# Fitting an antibody to the sheet of HPr

An arginine projects from the first strand of the phosphocarrier protein HPr from Thermoproteota, offering an antibody both a positive charge and several hydrogen-bond donors. The starting antibody Fv meets it with two heavy-chain loops, while the light chain reaches toward a neighbouring helix.

Target sequence: MARKRTAVKLMNELGLSGRAASLFVETARKFKSHIIVQKDGEKADAKNLHKVLSLHAECGHTIVITAEGPDAEEAVSELVSLVKNRFGEMKKFRM

Starting design: VH: EVQLVQSGAEVKKPGESLKISCKGSGYDFDEYLYGWVRQMPGKGLEWMGIIYPNIGEARYSPSFQGQVTISADKSITTAYLQWSSLKASDTAMYYCARLDVDFGLNAYDLWGQGTLVTVSS VL: DIVMTQTPLSSPVTLGQPASISCRSSQSLLSNQGKSLLSWLQQRPGQPPRLLIYEASNRYSGVPDRFSGSGAGTDFTLKISRVEAEDVGVYYCMQELKYPYTFGGGTKVEIK

Predicted complex (target, then binder):
């Protein structure tokens, strides 16, 4: 079973709350892998909105995303991309 | 072999700079986070801060913010701790440790051998 | 910062007898996911720390079963069921719930 883990910094205004959290969770639910997101010591099932919101992860905080399953690498890649694109909250920075 | 190997002991004078290293080997360095811990002579352990090598940013204990710089170089699987100007009170043993974050684990599961730093006039 | 308080400071023990070390935190270490984020470390004389117990009660790989951790929230215990000569050293609790991570002051276990 494949596993992938990476850290990424929240740079969007909402952090991991509101629409950004909903989009993060919706994106995570597309994958078969089990996915957790962690801030400091707190972990959350990335497919559970209430758990993700309970992290209180804000703009400027670093989160660690871990996925385990048949599509783990793709899952982490897509979630990291979502975070780096600031959940579409700002003008695209990347070209 | 899975290990963290730290640079050798240092004897320095107040005001000198210093950069000590912690090299990880035998595993995928980028899968982990790396902390630094101070142990003053005869004293307990103090968490100094942590770094996420894949993004290159560090978080510091308030007691050490602005006092040291934590960095990493992924290309040589090495974390660093550095001072721009040492004080006698920096005399201590310094450990690096790997933080494994996983579904059932969140703990420092691998420790370096320590680097003794002695700062005296 | 979460303050970690260990008792006793020193625990002289006869070989083969149990030892018990207490750790209390200034605030709950219970995560939103229901885990107490408390580790126990052992530091033998002249050696770096090593992990014994994580998440309050889980023994790390390779740690003898004479070591056990218990407790939740703010109140934690490390027990050594039968102290051996190689168990001499200083034991630290450490919280991993919030940065800055913090340690207890240490408990020295020694053979009397």
């Amino acid at each position: 079973m494949a596993r992938k883990r990476t850290a990424v910094k929240l740079m969007n205004e909402l952090g991991l709350s509101g629409r950004a959290a909903s989009l993060f969770v919706e994106t995570a639910r597309k994958f078969k892998s089990h996915i957790i997101v962690q801030k400091d010591g707190e972990k959350a099932d990335a497919k559970n909105l209430h758990k993700v919101l309970s992290l209180h992860a804000e703009c400027g905080h670093t989160i660690v995303i871990t996925a385990e399953g048949p599509d783990a690498e793709e899952a982490v890649s897509e979630l990291v991309s979502l975070v780096k694109n600031r959940f579409g909250e700002m003008k695209k920075f990347r070209m | 072999e899975v290990q963290l190997v730290q640079s050798g002991a240092e004897v320095k004078k107040p005001g000198e700079s210093l950069k000590i290293s912690c090299k990880g080997s035998g595993y995928d360095f980028d899968e982990y986070l790396y902390g630094w811990v101070r142990q003053m002579p005869g004293k307990g352990l103090e968490w100094m801060g942590i770094i996420y090598p894949n993004i290159g940013e560090a978080r510091y204990s308030p007691s050490f913010q602005g006092q040291v710089t934590i960095s990493a170089d992924k290309s040589i699987t090495t974390a660093y701790l550095q001072w721009s100007s040492l004080k006698a009170s920096d005399t201590a043993m310094y450990y690096c440790a790997r933080l494994d974050v996983d579904f059932g684990l969140n703990a420092y599961d691998l420790w370096g051998q320590g680097t003794l730093v002695t700062v005296s006039s | 910062d979460i303050v970690m308080t260990q008792t006793p400071l020193s625990s002289p023990v006869t070989l083969g007898q149990p030892a018990s070390i207490s750790c209390r935190s200034s605030q709950s270490l219970l995560s939103n996911q229901g885990k107490s984020l408390l580790s126990w470390l052992q530091q033998r004389p002249g050696q770096p720390p090593r992990l014994l117990i994580y998440e309050a009660s889980n023994r790390y790989s390779g740690v003898p079963d004479r070591f056990s951790g218990s407790g939740a929230g703010t109140d934690f215990t490390l027990k050594i069921s039968r102290v051996e000569a190689e168990d001499v050293g200083v034991y630290y609790c450490m919280q991993e719930l919030k940065y800055p991570y913090t340690f207890g002051g240490g408990t020295k276990v020694e053979i009397k």

All structures and outcomes here are computed predictions, not laboratory measurements. Numbering is sequential along each chain. Antibody residues are marked heavy-chain or light-chain, and unmarked residues belong to the target.

## Light-chain L30K + N32K + Q33W

Light-chain L30 grazes target E42, light-chain N32 hydrogen-bonds to E42 and S54, and light-chain Q33 bonds to the backbone of K43. The variant ranks lower than the start and is dropped. It has no reliable pose, so contacts cannot explain why.

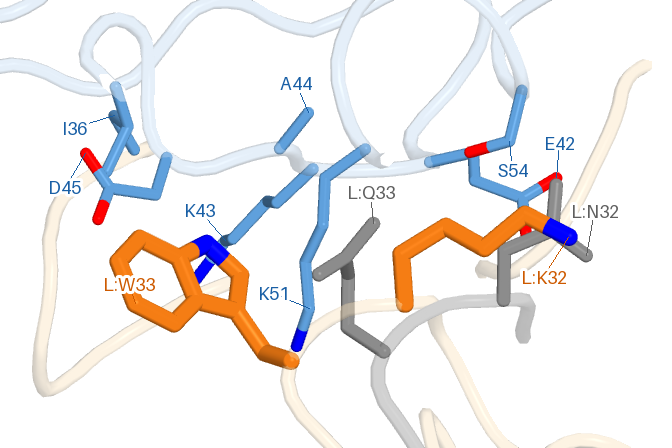
Light-chain N32K + Q33W near E42, K43 and S54, with old side chains gray, new ones orange and target residues blue. These views use one predicted model apiece and draw its polar contacts as dashes; the text goes by what most predictions agree on, which may be fewer bonds.

## Heavy-chain I55L + D102Q + light-chain N32T

Heavy-chain I55 brushes A7, V8 and T62, heavy-chain D102 forms a salt bridge with R3, and light-chain N32 bonds to E42 and S54. The combination is predicted to be damaging, and the start is kept. Its placement is too uncertain to suggest a cause.

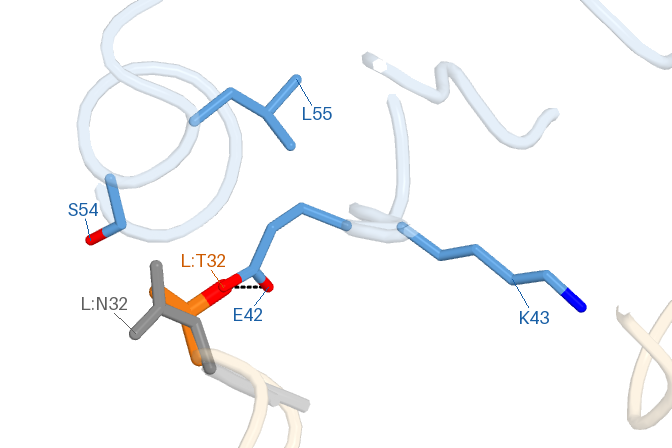
Light-chain N32T beside target E42, S54 and L55.

## Heavy-chain V101T + D102G + light-chain N32I

Heavy-chain V101 rests against R5 and Q38, heavy-chain D102 pairs with R3, and light-chain N32 bonds to S54. This variant ranks far higher and becomes the best design so far.

Heavy-chain T101 adds a hydrogen bond to R5. Heavy-chain G102 gives up the salt bridge, but its backbone now bonds to Q38 as well as K43. Light-chain I32 trades the S54 bonds for packing that extends to K51 and L55. Glycine's flexibility may let the loop settle against the sheet while isoleucine covers nonpolar helix surface, although no substitution can be credited alone.

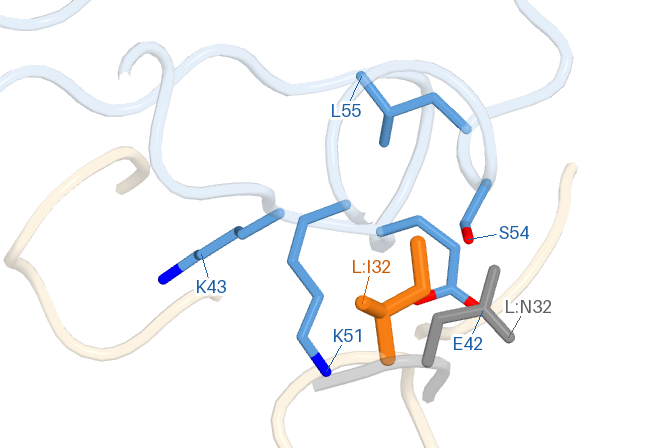
Light-chain N32I with target E42, K51, S54 and L55.

## Heavy-chain Y32F + N106M + light-chain E96L + Y99T

Heavy-chain Y32 grazes R5, and heavy-chain N106 bonds to Q38 and G41. Light-chain E96 skims G41, while light-chain Y99 meets D40 through packing and a backbone bond. The set is predicted to be advantageous, and all four substitutions are carried forward.

Heavy-chain M106 lies against G41, light-chain T99 adds a side-chain bond to D40, and heavy-chain E31 gains a salt bridge with R5. Heavy-chain F32 and light-chain L96 make little or no contact. The new bonds may help, as may removing a negative charge near the acidic D40.

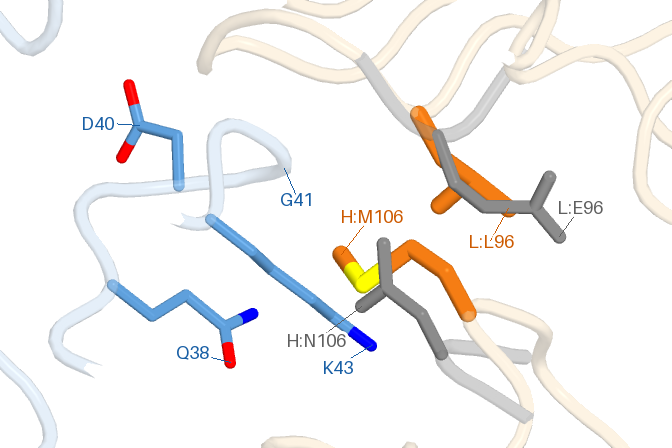
Heavy-chain N106M + light-chain E96L around target Q38, D40 and G41.

## Heavy-chain F32Y + T101V + light-chain I32N

Heavy-chain F32 has no lasting contact, heavy-chain T101 bonds to R5, and light-chain I32 packs from E42 to A44 and against S54. Restoring the three original residues ranks lower than the best design so far, which stands.

Valine lacks the hydroxyl that bonds to R5, and light-chain N32 recovers a bond to S54 but packs only against E42. The heavy-chain E31 salt bridge also disappears. Any of these losses could contribute.

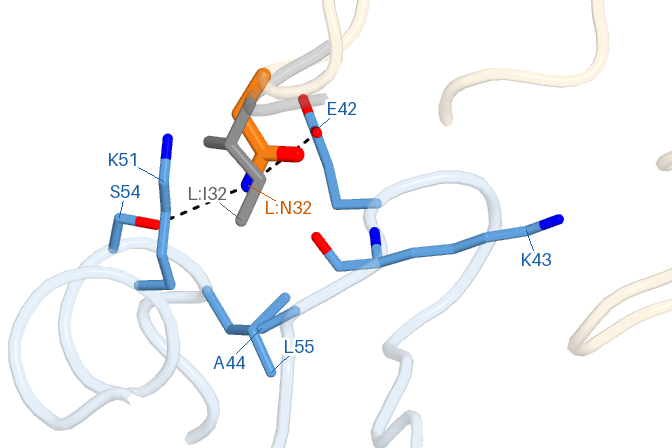
Light-chain I32N among target E42, K43, A44 and S54.

## Heavy-chain F103Y + light-chain I32L + L96R

The ring of heavy-chain F103 nestles among H34, I36, T66, A67 and E68. Light-chain I32 spans strand and helix, and light-chain L96 grazes G41. Together the substitutions are predicted to be severely damaging and are discarded. No dependable pose emerges, so a poor fit for the added hydroxyl or charge remains conjecture.

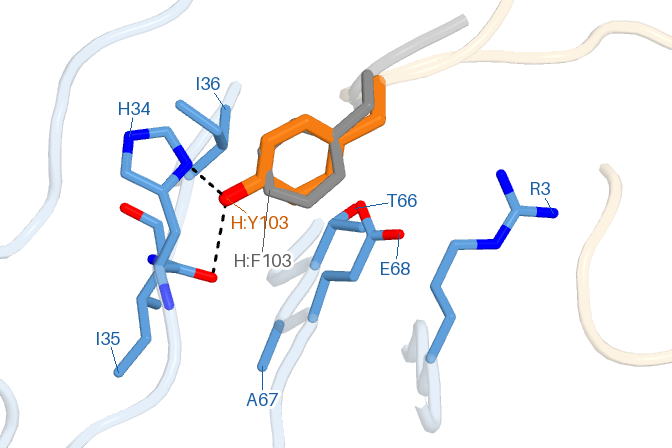
Heavy-chain F103Y near target H34, I36, T66 and E68.

## Heavy-chain E31D + T101L + F103N + light-chain K98S

Heavy-chain E31 and T101 both engage R5, heavy-chain F103 covers the patch around I36, and light-chain K98 brushes D40. The variant ranks far lower and is set aside.

Heavy-chain N103 only skims the patch, heavy-chain L101 offers R5 no side-chain bond, and heavy-chain D31 pairs with R3 instead. Lost aromatic packing is a likely cause, since asparagine is small and polar, but it is not tested alone.

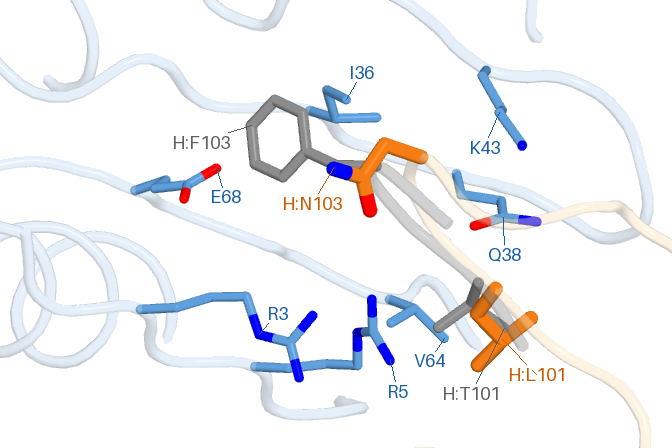
Heavy-chain F103N + T101L with target R5, I36, Q38 and E68.

## Heavy-chain G102D + M106T + light-chain T99Y

Heavy-chain G102 bonds to Q38 and K43, heavy-chain M106 covers G41, and light-chain T99 bonds to D40. Replacing them is predicted to be strongly damaging, so all three stay.

Heavy-chain D102 regains the R3 salt bridge but loses Q38, heavy-chain T106 turns to K43, and light-chain Y99 lacks the side-chain bond to D40. Both salt bridges to R5 vanish, suggesting that pairing with R3 is poor compensation.

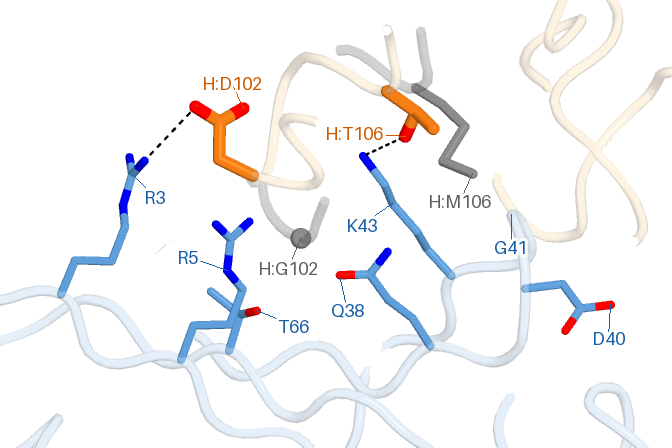
Heavy-chain G102D + M106T near target R3, R5, Q38 and K43.

## Heavy-chain T101V + G102D + light-chain L96E

Heavy-chain T101 and G102 between them bond to R5, Q38 and K43, while light-chain L96 lies lightly against G41. The result ranks far lower and is not kept.

Heavy-chain D102 pairs with both R3 and R5, yet heavy-chain E31 and D100 lose their R5 salt bridges, and heavy-chain V101 merely packs there. The aspartate may disturb the network around R5, which would also fit the preceding variant.

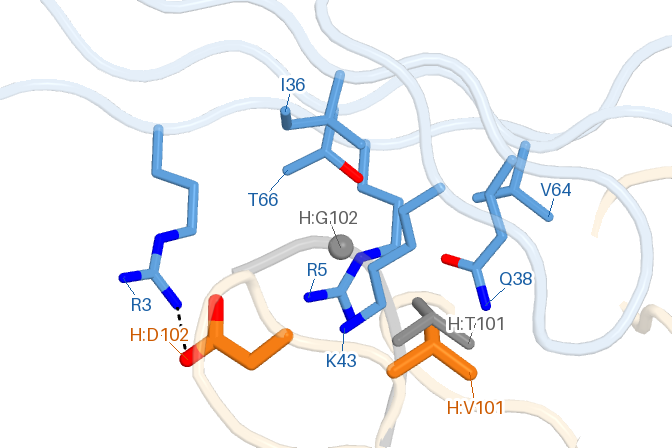
Heavy-chain G102D + T101V facing target R3, R5 and Q38.

## Heavy-chain N54T + R59N + T101Q

Heavy-chain N54 bonds to T6, heavy-chain R59 now only grazes D40 and H61, and heavy-chain T101 bonds to R5. Predicted to be damaging, this variant is dropped.

Heavy-chain T54 loses the T6 bond, and heavy-chain N59 remains peripheral. Heavy-chain Q101 packs against R5 and V64 without a side-chain bond. Polarity alone seems insufficient, probably because hydrogen bonds also require suitable reach.

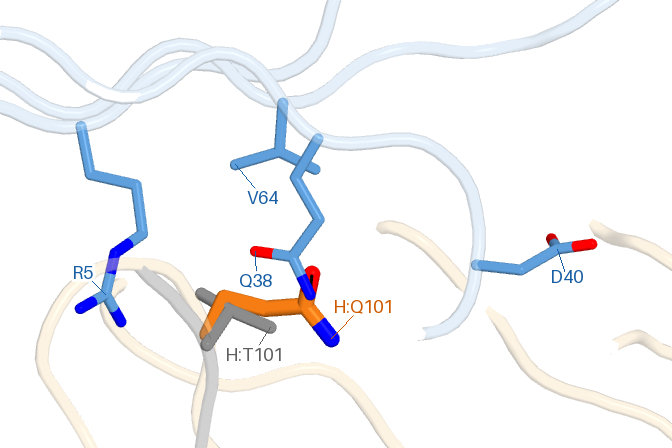
Heavy-chain T101Q between target R5, Q38 and V64.

## Heavy-chain T101V + M106N + light-chain I32N + T99Q

Heavy-chain T101 and M106 contact R5 and G41 respectively, light-chain I32 packs between strand and helix, and light-chain T99 bonds twice to D40. The variant ranks far below the best design so far.

Both asparagines make new hydrogen bonds, but light-chain N32 packs less widely, heavy-chain V101 loses a bond to R5, and light-chain Q99 loses the backbone bond to D40. Polar groups must shed water to pair, which may be why the gains fail to offset the losses.

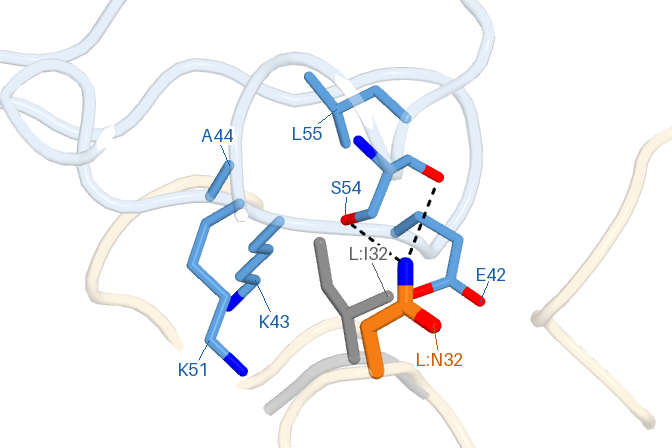
Light-chain I32N alongside target E42, K51 and S54.

## Heavy-chain Y52H + I55W + T101H

Heavy-chain Y52 lies across A7, T62 and V64, heavy-chain I55 touches A7, and heavy-chain T101 bonds to R5. The substitutions are predicted to be highly damaging, and none is retained. Bulky new rings might crowd the sheet, but there is no trustworthy pose to confirm this.

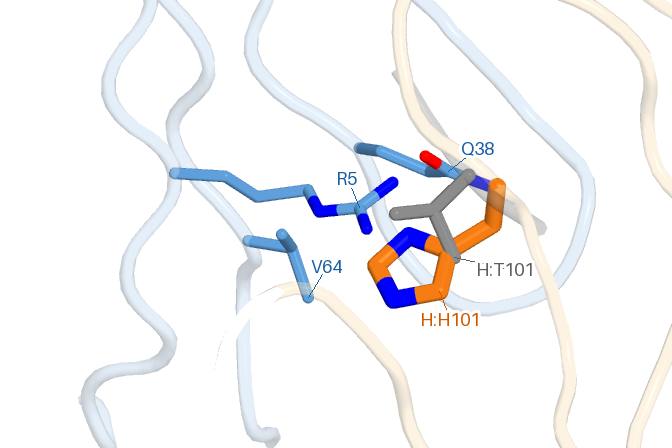
Heavy-chain T101H near target R5, Q38 and V64.

## Heavy-chain Y52F + T101V + light-chain Y101H

Heavy-chain Y52 covers A7, T62 and V64, heavy-chain T101 bonds to R5, and light-chain Y101 brushes D40 and G41. This combination ranks far lower and is discarded.

Heavy-chain F52 keeps its packing, heavy-chain V101 loses the hydroxyl bond, and light-chain H101 has no stable contact. Packing elsewhere against G41, K43 and A44 also fades. Several small losses may add up.

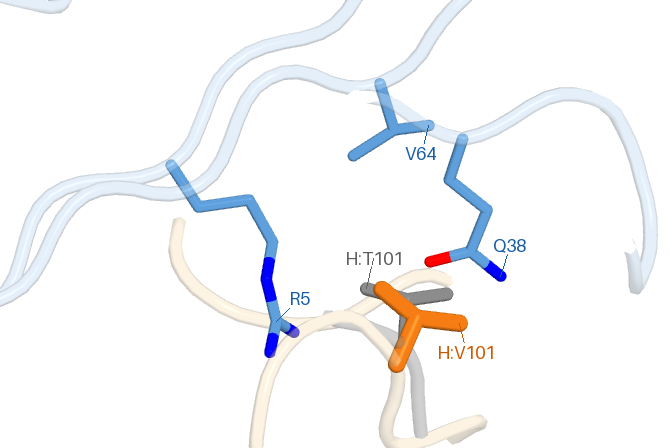
Heavy-chain T101V beside target R5, Q38 and V64.

## Heavy-chain E31D + E57D + L105I

Heavy-chain E31 and E57 form salt bridges with R5 and K9 respectively, while heavy-chain L105 has no persistent contact. The variant ranks higher and becomes the best design so far.

Both aspartates keep their salt bridges, and heavy-chain I105 remains without a steady partner. The antibody gains packing against R5, V8, K51 and V64, though light-chain I32 leaves K43 and A44. Shorter acids may allow a closer approach, but context matters: heavy-chain E31D also appears in an earlier variant that ranks far lower.

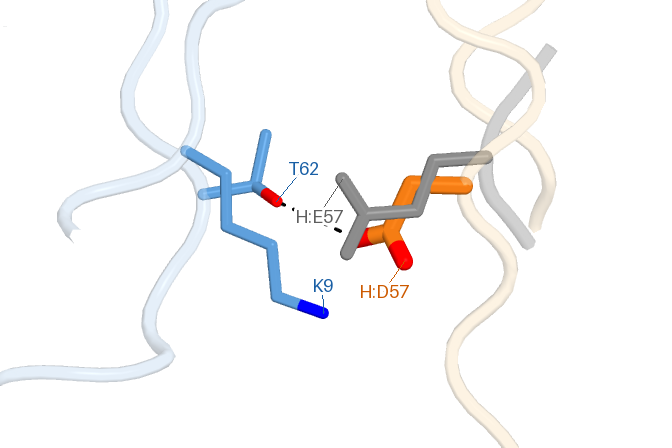
Heavy-chain E57D with target K9 and T62.

## Heavy-chain I55L + F103I + M106L + light-chain S31H

Heavy-chain I55 rests against A7 and V8, heavy-chain F103 against the I36 patch, and heavy-chain M106 against G41. Light-chain S31 grazes E42. The set is predicted to be severely damaging and is rejected. Shape may matter beyond hydrophobicity, but the uncertain pose leaves the cause open.

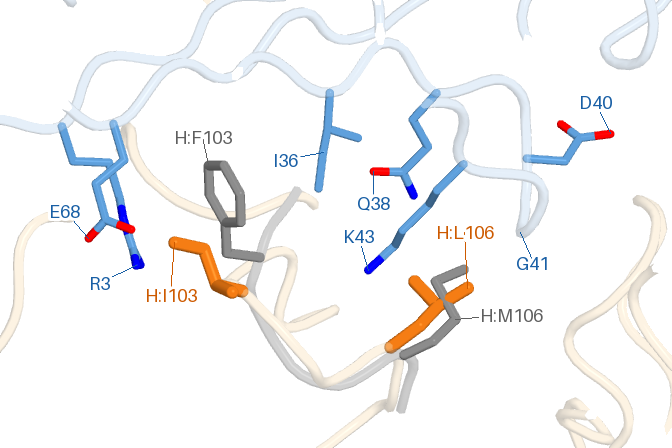
Heavy-chain F103I + M106L, laid onto the earlier design's pose, near target I36, G41 and E68.

## The resulting design

The best design overall carries heavy-chain E31D + Y32F + E57D + V101T + D102G + L105I + N106M and light-chain N32I + E96L + Y99T. It ranks far higher than the start, with a confidently predicted interface.

Final design: VH: EVQLVQSGAEVKKPGESLKISCKGSGYDFDDFLYGWVRQMPGKGLEWMGIIYPNIGDARYSPSFQGQVTISADKSITTAYLQWSSLKASDTAMYYCARLDTGFGIMAYDLWGQGTLVTVSS VL: DIVMTQTPLSSPVTLGQPASISCRSSQSLLSIQGKSLLSWLQQRPGQPPRLLIYEASNRYSGVPDRFSGSGAGTDFTLKISRVEAEDVGVYYCMQLLKTPYTFGGGTKVEIK

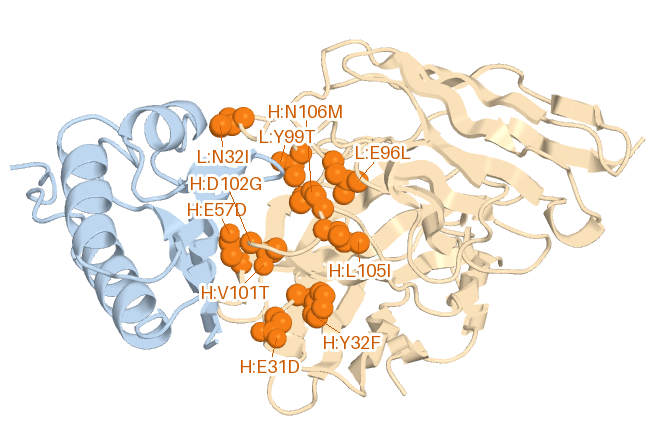
The whole complex, with the target pale blue, the antibody pale orange and side chains that differ from the start as orange spheres.

## What this target wants

Because substitutions come in groups, preferences at single positions are inferences. Around R5, the predictions favor acids at heavy-chain 31 and 100 and a threonine hydroxyl at heavy-chain 101. Next along the loop, they favor glycine at heavy-chain 102 for backbone bonds to Q38 and K43, then phenylalanine at heavy-chain 103 over the I36 patch.

Nonpolar packing appears to suit heavy-chain Y52 at A7, heavy-chain M106 at G41 and light-chain I32 at the helix. Short polar partners complete the site: heavy-chain N54 for T6, heavy-chain D57 for K9 and light-chain T99 for D40.

The predictions argue against restoring aspartate at heavy-chain 102 for the sake of an R3 salt bridge. They also discourage replacing heavy-chain T101 or F103, since every variant that does so ranks lower, even when the replacement looks conservative.